Researcher: One loop proline of our target, an actinomycete spheroidene monooxygenase, touches both helices of the starting minibinder.

Target: MTHVTLHVWRVPRRAVGSAMLRMAFARHHLRGLRFGKFLGTGTGTTFGPGDADPTRWAALTVSDSPVRLRTWDRIATAHARIDLEPLISRGTWSGRTPFTPTGRKHDGMVLALTRARLRPSRALRFWRAVPSVAGEVAAAPGLLARFGVGEAPIGWQGTVTVWRDAADLTAFAYRQPGHRAAIARTPADRWYAEELFARFAVHGISGDRSVLGWAEGRERS

Starting binder: DEKHKKKAVKNFLAFLKKSNKEFLKSIKEMIKDGASPEAIEELVKNFIKSMKVYFKALLEELQ

In silico complex, binder last:
């Protein structure tokens, strides 16, 4: 059984250096997995480079068995794990196709992951558009969590958003025609040197959801 | 303590070294692809802004 997990940790101020060390040598800690990435995070407010949050770090793992990243757990004051089933996956990440969609229907909570490396000729135009997109995401009905992710503190990397259900995500995508056209229609050759878009069923969230910037009052009762 | 502070600085320098490698790689790709000077400048500004955030976090750890 393939396990797809997003791990998120909050580290105390005194351990930020330890987190940075783990990030610098991340590839050594991911050996033996089908796929793995350690990620810095942003607050999700602006998605700009100053949005970085040195106290919050993440990892995405794809494995044959459940994964614990004990060296991160040890330095964290709080953490959350999100158990994911890929529903849709398009594009590549580091030249790989890490997720195999299951084809199952899912009516509940979903997570959307975007990761992109911009074409240089599009970078300036894209960066000028980011502030308006960030504001529109923040106001989206049904959004439970959002934050930026990146493998290095360079350029635009990716986003994680969590939604009450797929309908809320779809409604947001159609409500933003310019954003939808820029992302969905001609992504690889016009905007990105490499891109990945994936949607997952959320099967469980363990630990402390506040690490995700969770919008507690927006869940369905 | 003093040992913790020395370790924190060492850890930041390892992170900075890795980050600089990725930054230089991005610059080389932009030059190869014929990116405008303005696009390259914006990447440089973004990298500096990001690294300032991590450097500030180091300074707070050293408190």

Modeller: That is target P153. Every structure and binding outcome here is a model prediction, and experiments might disagree.

Researcher: Before I order binder substitutions E22->K/E42->Q, are they predicted to hurt binding?

Modeller: No, they help, and this becomes the current lead. In helix 1, K22 keeps target A152 and adds a hydrogen bond to the E151 backbone. In helix 2, Q42 extends from target L124 to W127. Losing a charge may suit that hydrophobic patch, but either substitution could be responsible.

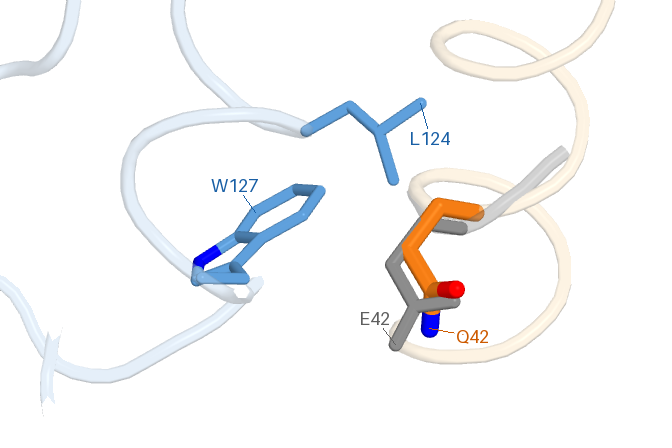
E42->Q beside L124 and W127, with the old side chain gray, the new orange and target residues blue. These views use one predicted model apiece and draw its polar contacts as dashes; the text counts only contacts that most of the models share.

Researcher: Would A14->N/Q42->D make a stronger or weaker candidate?

Modeller: Much weaker, by prediction. The binder shifts pose, N14 loses alanine's faint touch on target L21, A24 and F25, and D42 leaves L124 and W127. Both polar replacements probably suit these surfaces poorly.

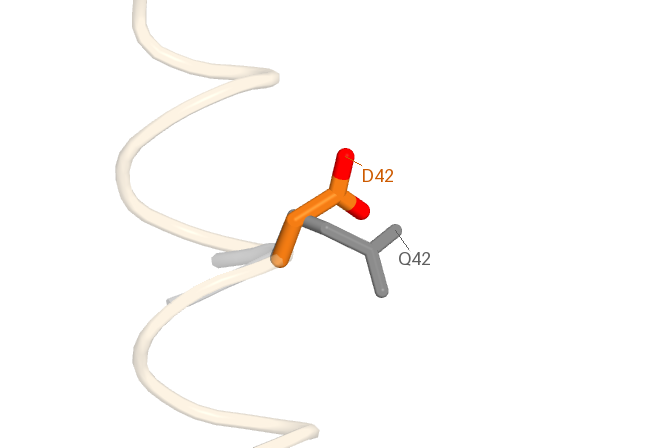
Q42->D, with the old binder laid onto the new pose and no target residue close enough to draw.

Researcher: Good or bad for predicted binding: F47->D?

Modeller: Bad. F47 rests against target P153 and I154; aspartate keeps only I154, and binder S50 loses its hydrogen bond to the P49 backbone. A small, charged group seems a poor replacement on this nonpolar loop.

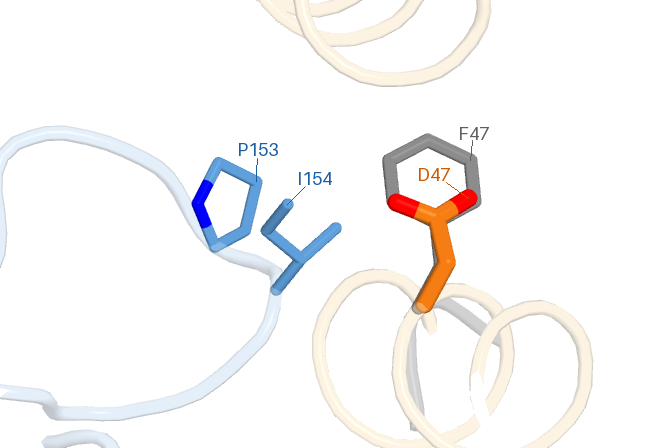
F47->D beside target P153 and I154.

Researcher: Should I expect N11->V/K49->L to hurt binding?

Modeller: Yes, badly. V11 still meets target G17 and L21, while L49 keeps P49 but drops G50. Binder F12 loses target M20, and binder S50 gains a hydrogen bond to the P153 backbone. These modest shifts don't explain so large a drop.

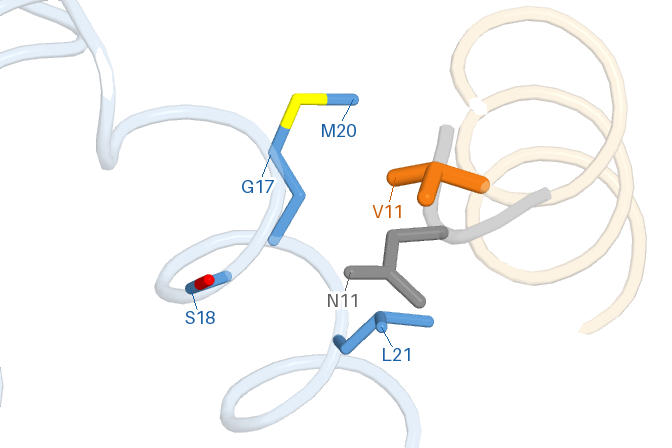
N11->V beside target G17, S18, M20 and L21.

Researcher: Is Q42->V/V53->L expected to be stronger or weaker?

Modeller: Far weaker, with no reliable placement on the target. Valine may be too short to span target L124 and W127, or leucine too large where V53 fits against G50, A52 and P54.

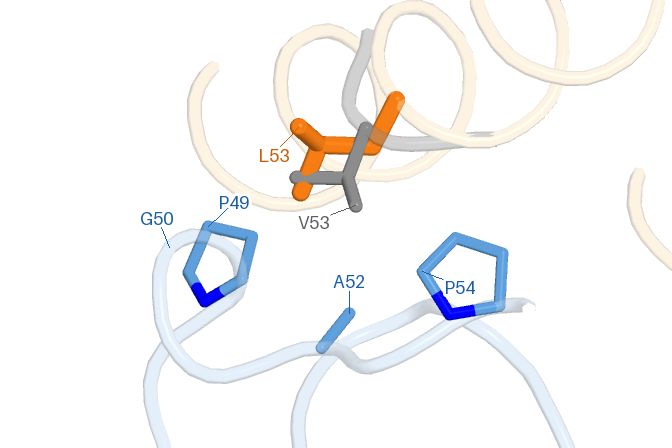
V53->L beside target P49, G50, A52 and P54.

Researcher: Good or bad in the model: F12->R/A35->E?

Modeller: Very bad. R12 trades target M20 for G17, and binder K22 loses E151 and A152. E35, in the binder's loop, settles against target S121, and other contacts form, without compensating. Replacing a ring with a charge beside methionine is a plausible cause.

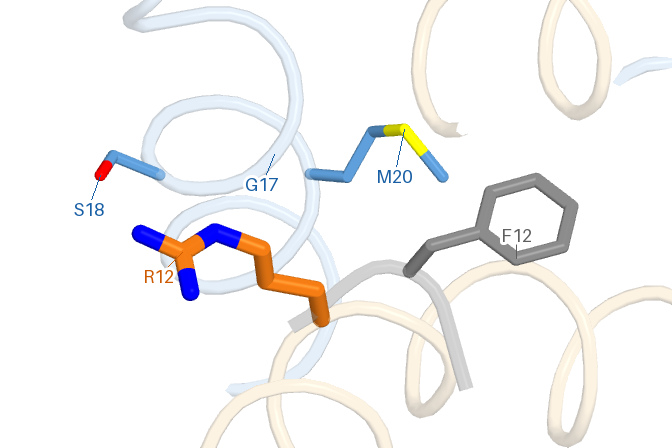
F12->R beside target G17, S18 and M20.

Researcher: Before Y54->I goes on the order sheet, is it predicted to hurt?

Modeller: Yes, severely; no dependable pose remains. Y54 bridges target M20, A52, P54, W57 and P153, and a shorter, branched side chain presumably cannot fill that space. Here the loss belongs to one substitution.

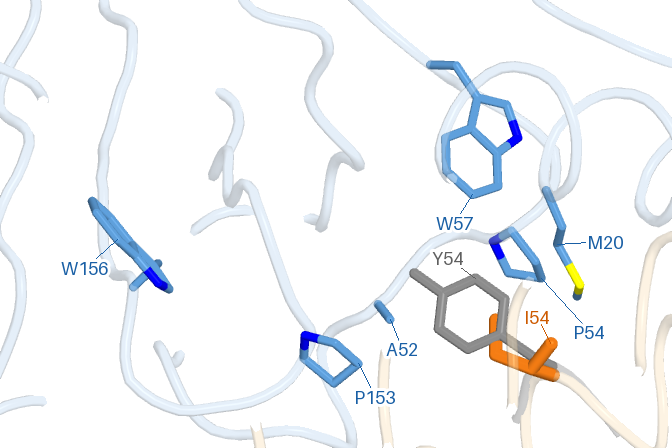
Y54->I among target M20, A52, P54, W57, P153 and W156.

Researcher: Would L43->T/A57->I bind more strongly or more weakly?

Modeller: More weakly, the model suggests. I57 adds target V16 to P54, but T43 gives up leucine's hold on W127 and I154, and binder Q42 also leaves W127. The lost hydrophobic packing may outweigh the gain.

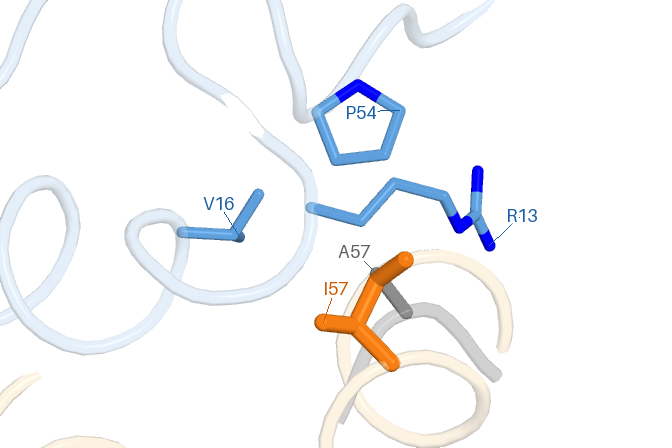
A57->I beside target R13, V16 and P54.

Researcher: Good or bad for modelled binding: H4->W/F15->I?

Modeller: Very bad, and the pose becomes uncertain. In the current lead, H4 hydrogen-bonds to the backbone of target R14, and F15 covers M20, M23 and W57. Disturbing either could be the cause.

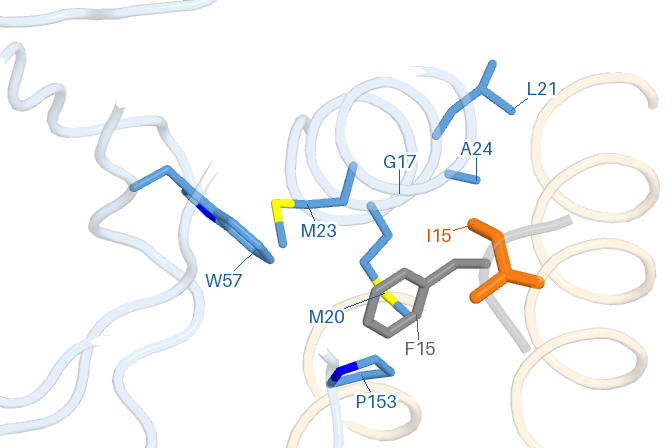
F15->I near target M20, M23 and W57.

Researcher: Does the model expect F15->W/K18->E to hurt binding?

Modeller: Yes, greatly, again without a trustworthy pose. Tryptophan may overfill the space F15 occupies, while glutamate puts a negative charge where lysine lies against target A24. The effects can't be separated.

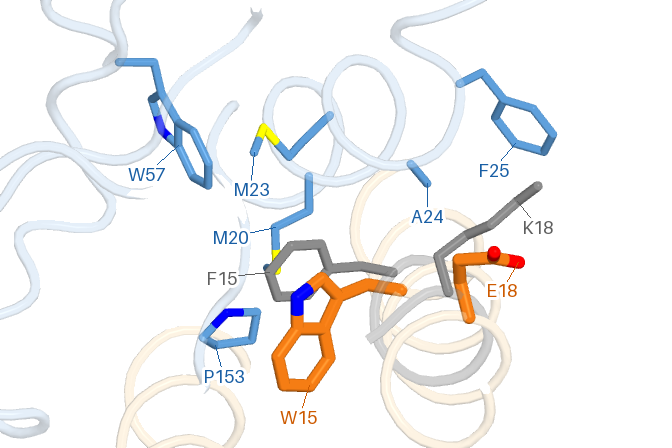
F15->W/K18->E laid onto the earlier design's pose, near target M20, M23, A24 and W57.

Researcher: Stronger or weaker, as predicted, with F12->V/K18->I?

Modeller: Much weaker, with no convincing complex. Valine may fall short of target M20, and isoleucine may not reproduce lysine's contact with A24. Both branch near the backbone, which helices also tend to disfavor.

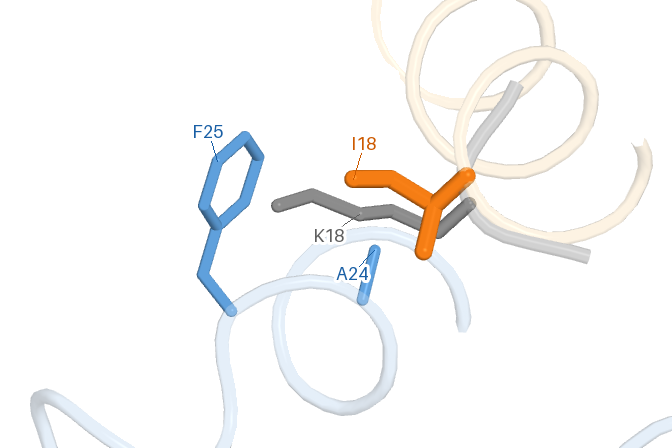
K18->I beside target A24 and F25.

Researcher: Is S19->K/E61->D good or bad for predicted binding?

Modeller: Very bad. The pose changes, and neither position keeps steady contact. S19 sits against target P153, where lysine may be too large; E61 touches R14 and hydrogen-bonds to the G17 backbone, a longer reach for aspartate.

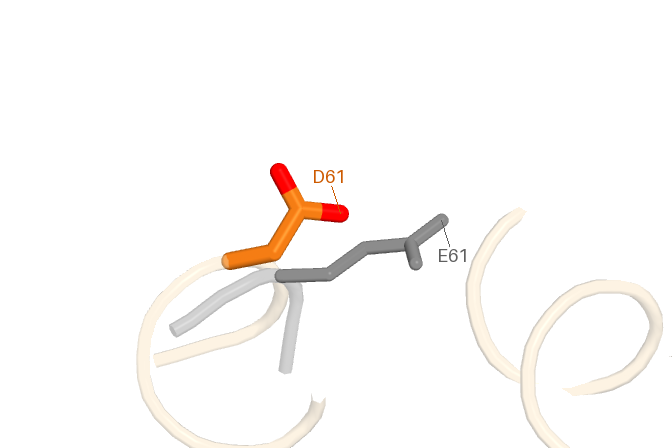
E61->D, with the old binder laid onto the new pose and no target residue within drawing range.

Researcher: If I order E29->V/D33->T, should I expect binding to suffer?

Modeller: Yes, heavily. The binder sits differently, and both positions come away from the target. The original acids only graze target R117, P120 and S121, so contacts explain little. Losing charge near R117 or destabilizing helix 1 might matter.

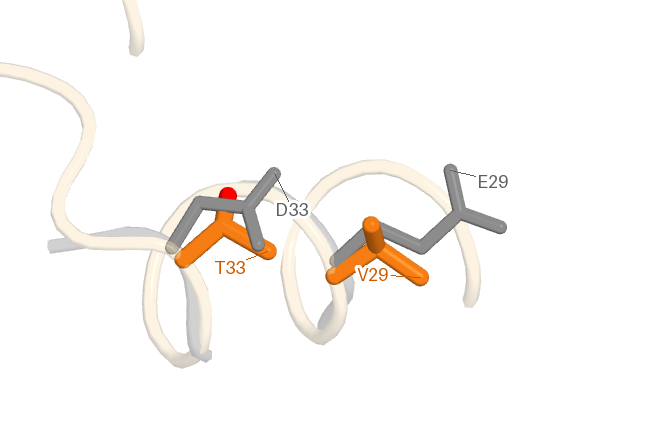
E29->V/D33->T, with the old binder laid onto the new pose and no target residue near enough to show.

Researcher: Would M30->W be a stronger or weaker candidate?

Modeller: Stronger, by prediction, and it becomes the current lead. Methionine touches only target P120, whereas tryptophan also reaches A123 and W127. Its broad ring apparently covers more of this hydrophobic helix face.

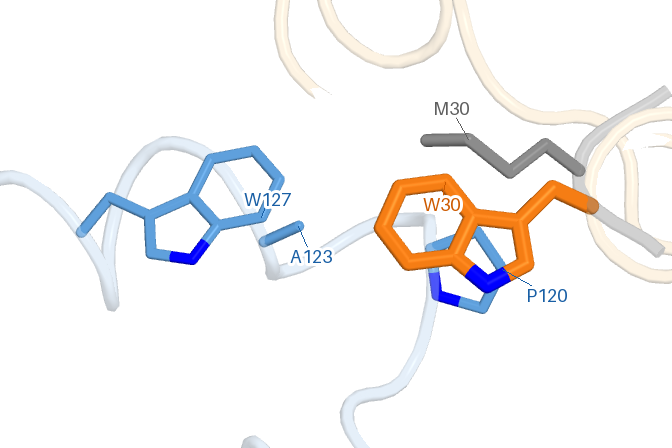
M30->W beside target P120, A123 and W127.

Researcher: Good or bad, computationally: F15->I/E60->Q?

Modeller: Very bad. I15 keeps target M20 but exchanges M23 and P153 for G17 and L21, and binder N11, F12 and S19 lose contacts too. Q60 gains a hydrogen bond to target R13. Both designs with I15 fare poorly, suggesting the phenylalanine matters, though neither isolates it.

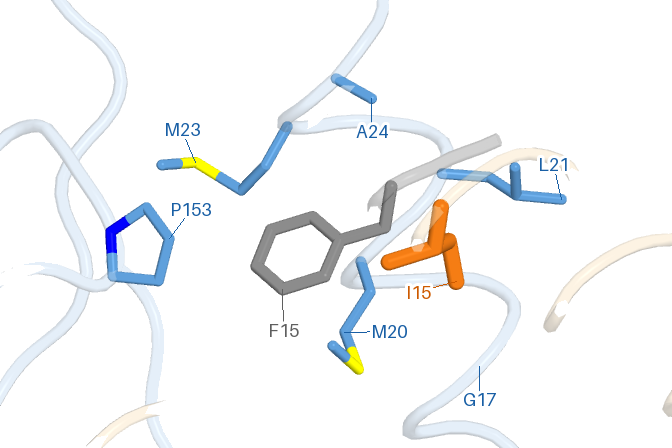
F15->I among target G17, M20, L21, M23, A24 and P153.

Researcher: Before I order K18->W/E61->D, is it predicted to hurt?

Modeller: No, it helps, and becomes the current lead. Lysine touches only target A24; W18 spans M23, A24, A152 and P153, bridging helix and loop. D61 keeps target R14 but loses the G17 hydrogen bond, and binder E29 gains a salt bridge to R117. Tryptophan is the likelier contributor, though unproven. D61 being tolerated here also casts suspicion on the earlier S19->K.

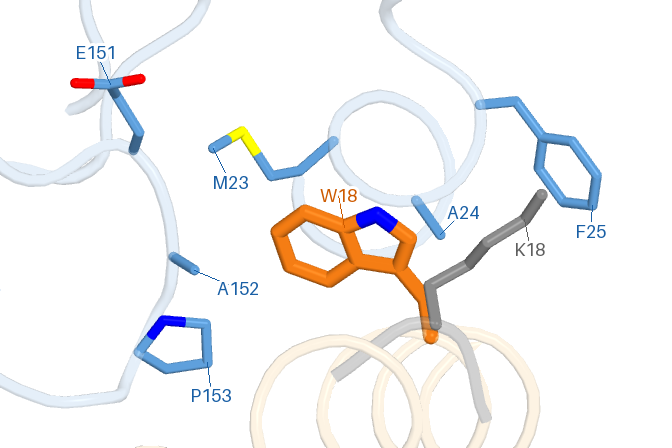
K18->W near target M23, A24, A152 and P153.

Researcher: Should D33->E/A39->V be stronger or weaker?

Modeller: Neither; it is predicted to be about equivalent, so the current lead stays. E33 keeps target P120 and adds a salt bridge to R117, while V39 meets L124 as alanine does. Binder W30 gains target L118, but binder E60 loses R13, so the changes may cancel.

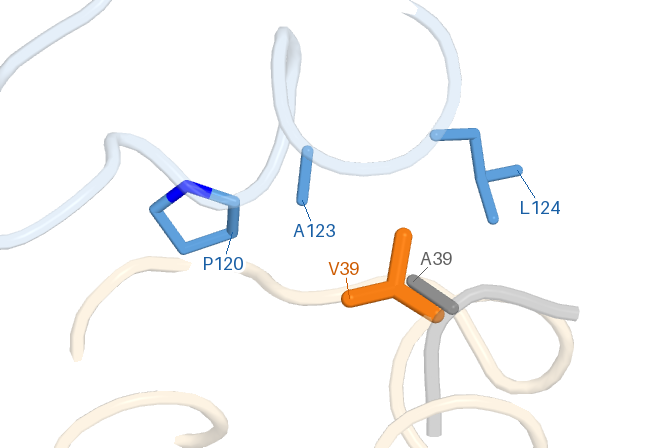
A39->V beside target P120, A123 and L124.

Researcher: Good or bad for predicted binding: D33->E alone?

Modeller: Neither, and it isn't kept. Both acids touch target P120. Binder S50 gains a hydrogen bond to the P49 backbone, while binder E29 loses its R117 salt bridge. This suggests A39->V also makes little difference.

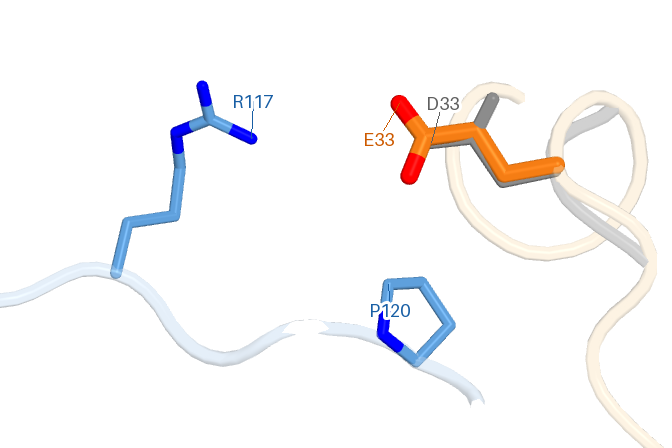
D33->E beside target R117 and P120.

Researcher: Which design is best overall?

Modeller: The one carrying K18->W/E22->K/M30->W/E42->Q/E61->D. It is predicted to bind far better than the start, with a confidently modelled interface.

Final binder: DEKHKKKAVKNFLAFLKWSNKKFLKSIKEWIKDGASPEAIEQLVKNFIKSMKVYFKALLEDLQ

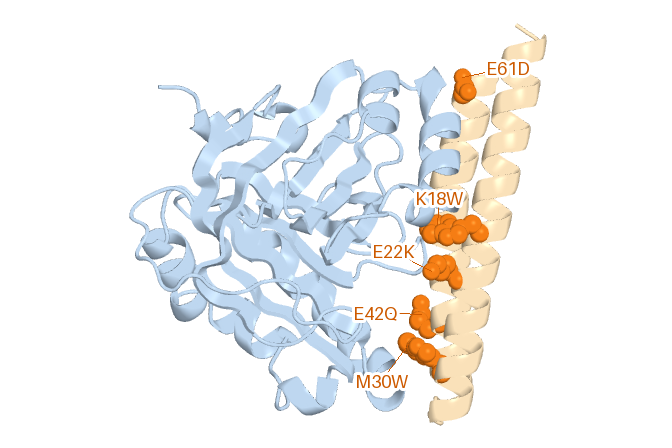
The final complex, target pale blue and binder pale orange, with side chains that differ from the start as orange spheres.

Researcher: What does this target want from a binder?

Modeller: The predictions favor aromatic side chains on its nonpolar patches. Binder Y54 and F15 cover target M20 and W57, F12 adds to M20, and F47 meets I154. Tryptophan suits binder position 30, against target P120, A123 and W127, and probably position 18, between M23 and P153. Single substitutions support Y54, F47 and W30; the others rest on paired changes.

Around these, the model favors a small residue at binder position 19, valine at 53, and Q42 and L43 against target W127, with acids at 29 and 60 facing target R117 and R13. It disfavors replacing the aromatics with small or charged residues, and warns against assuming that extra bulk or another salt bridge will help.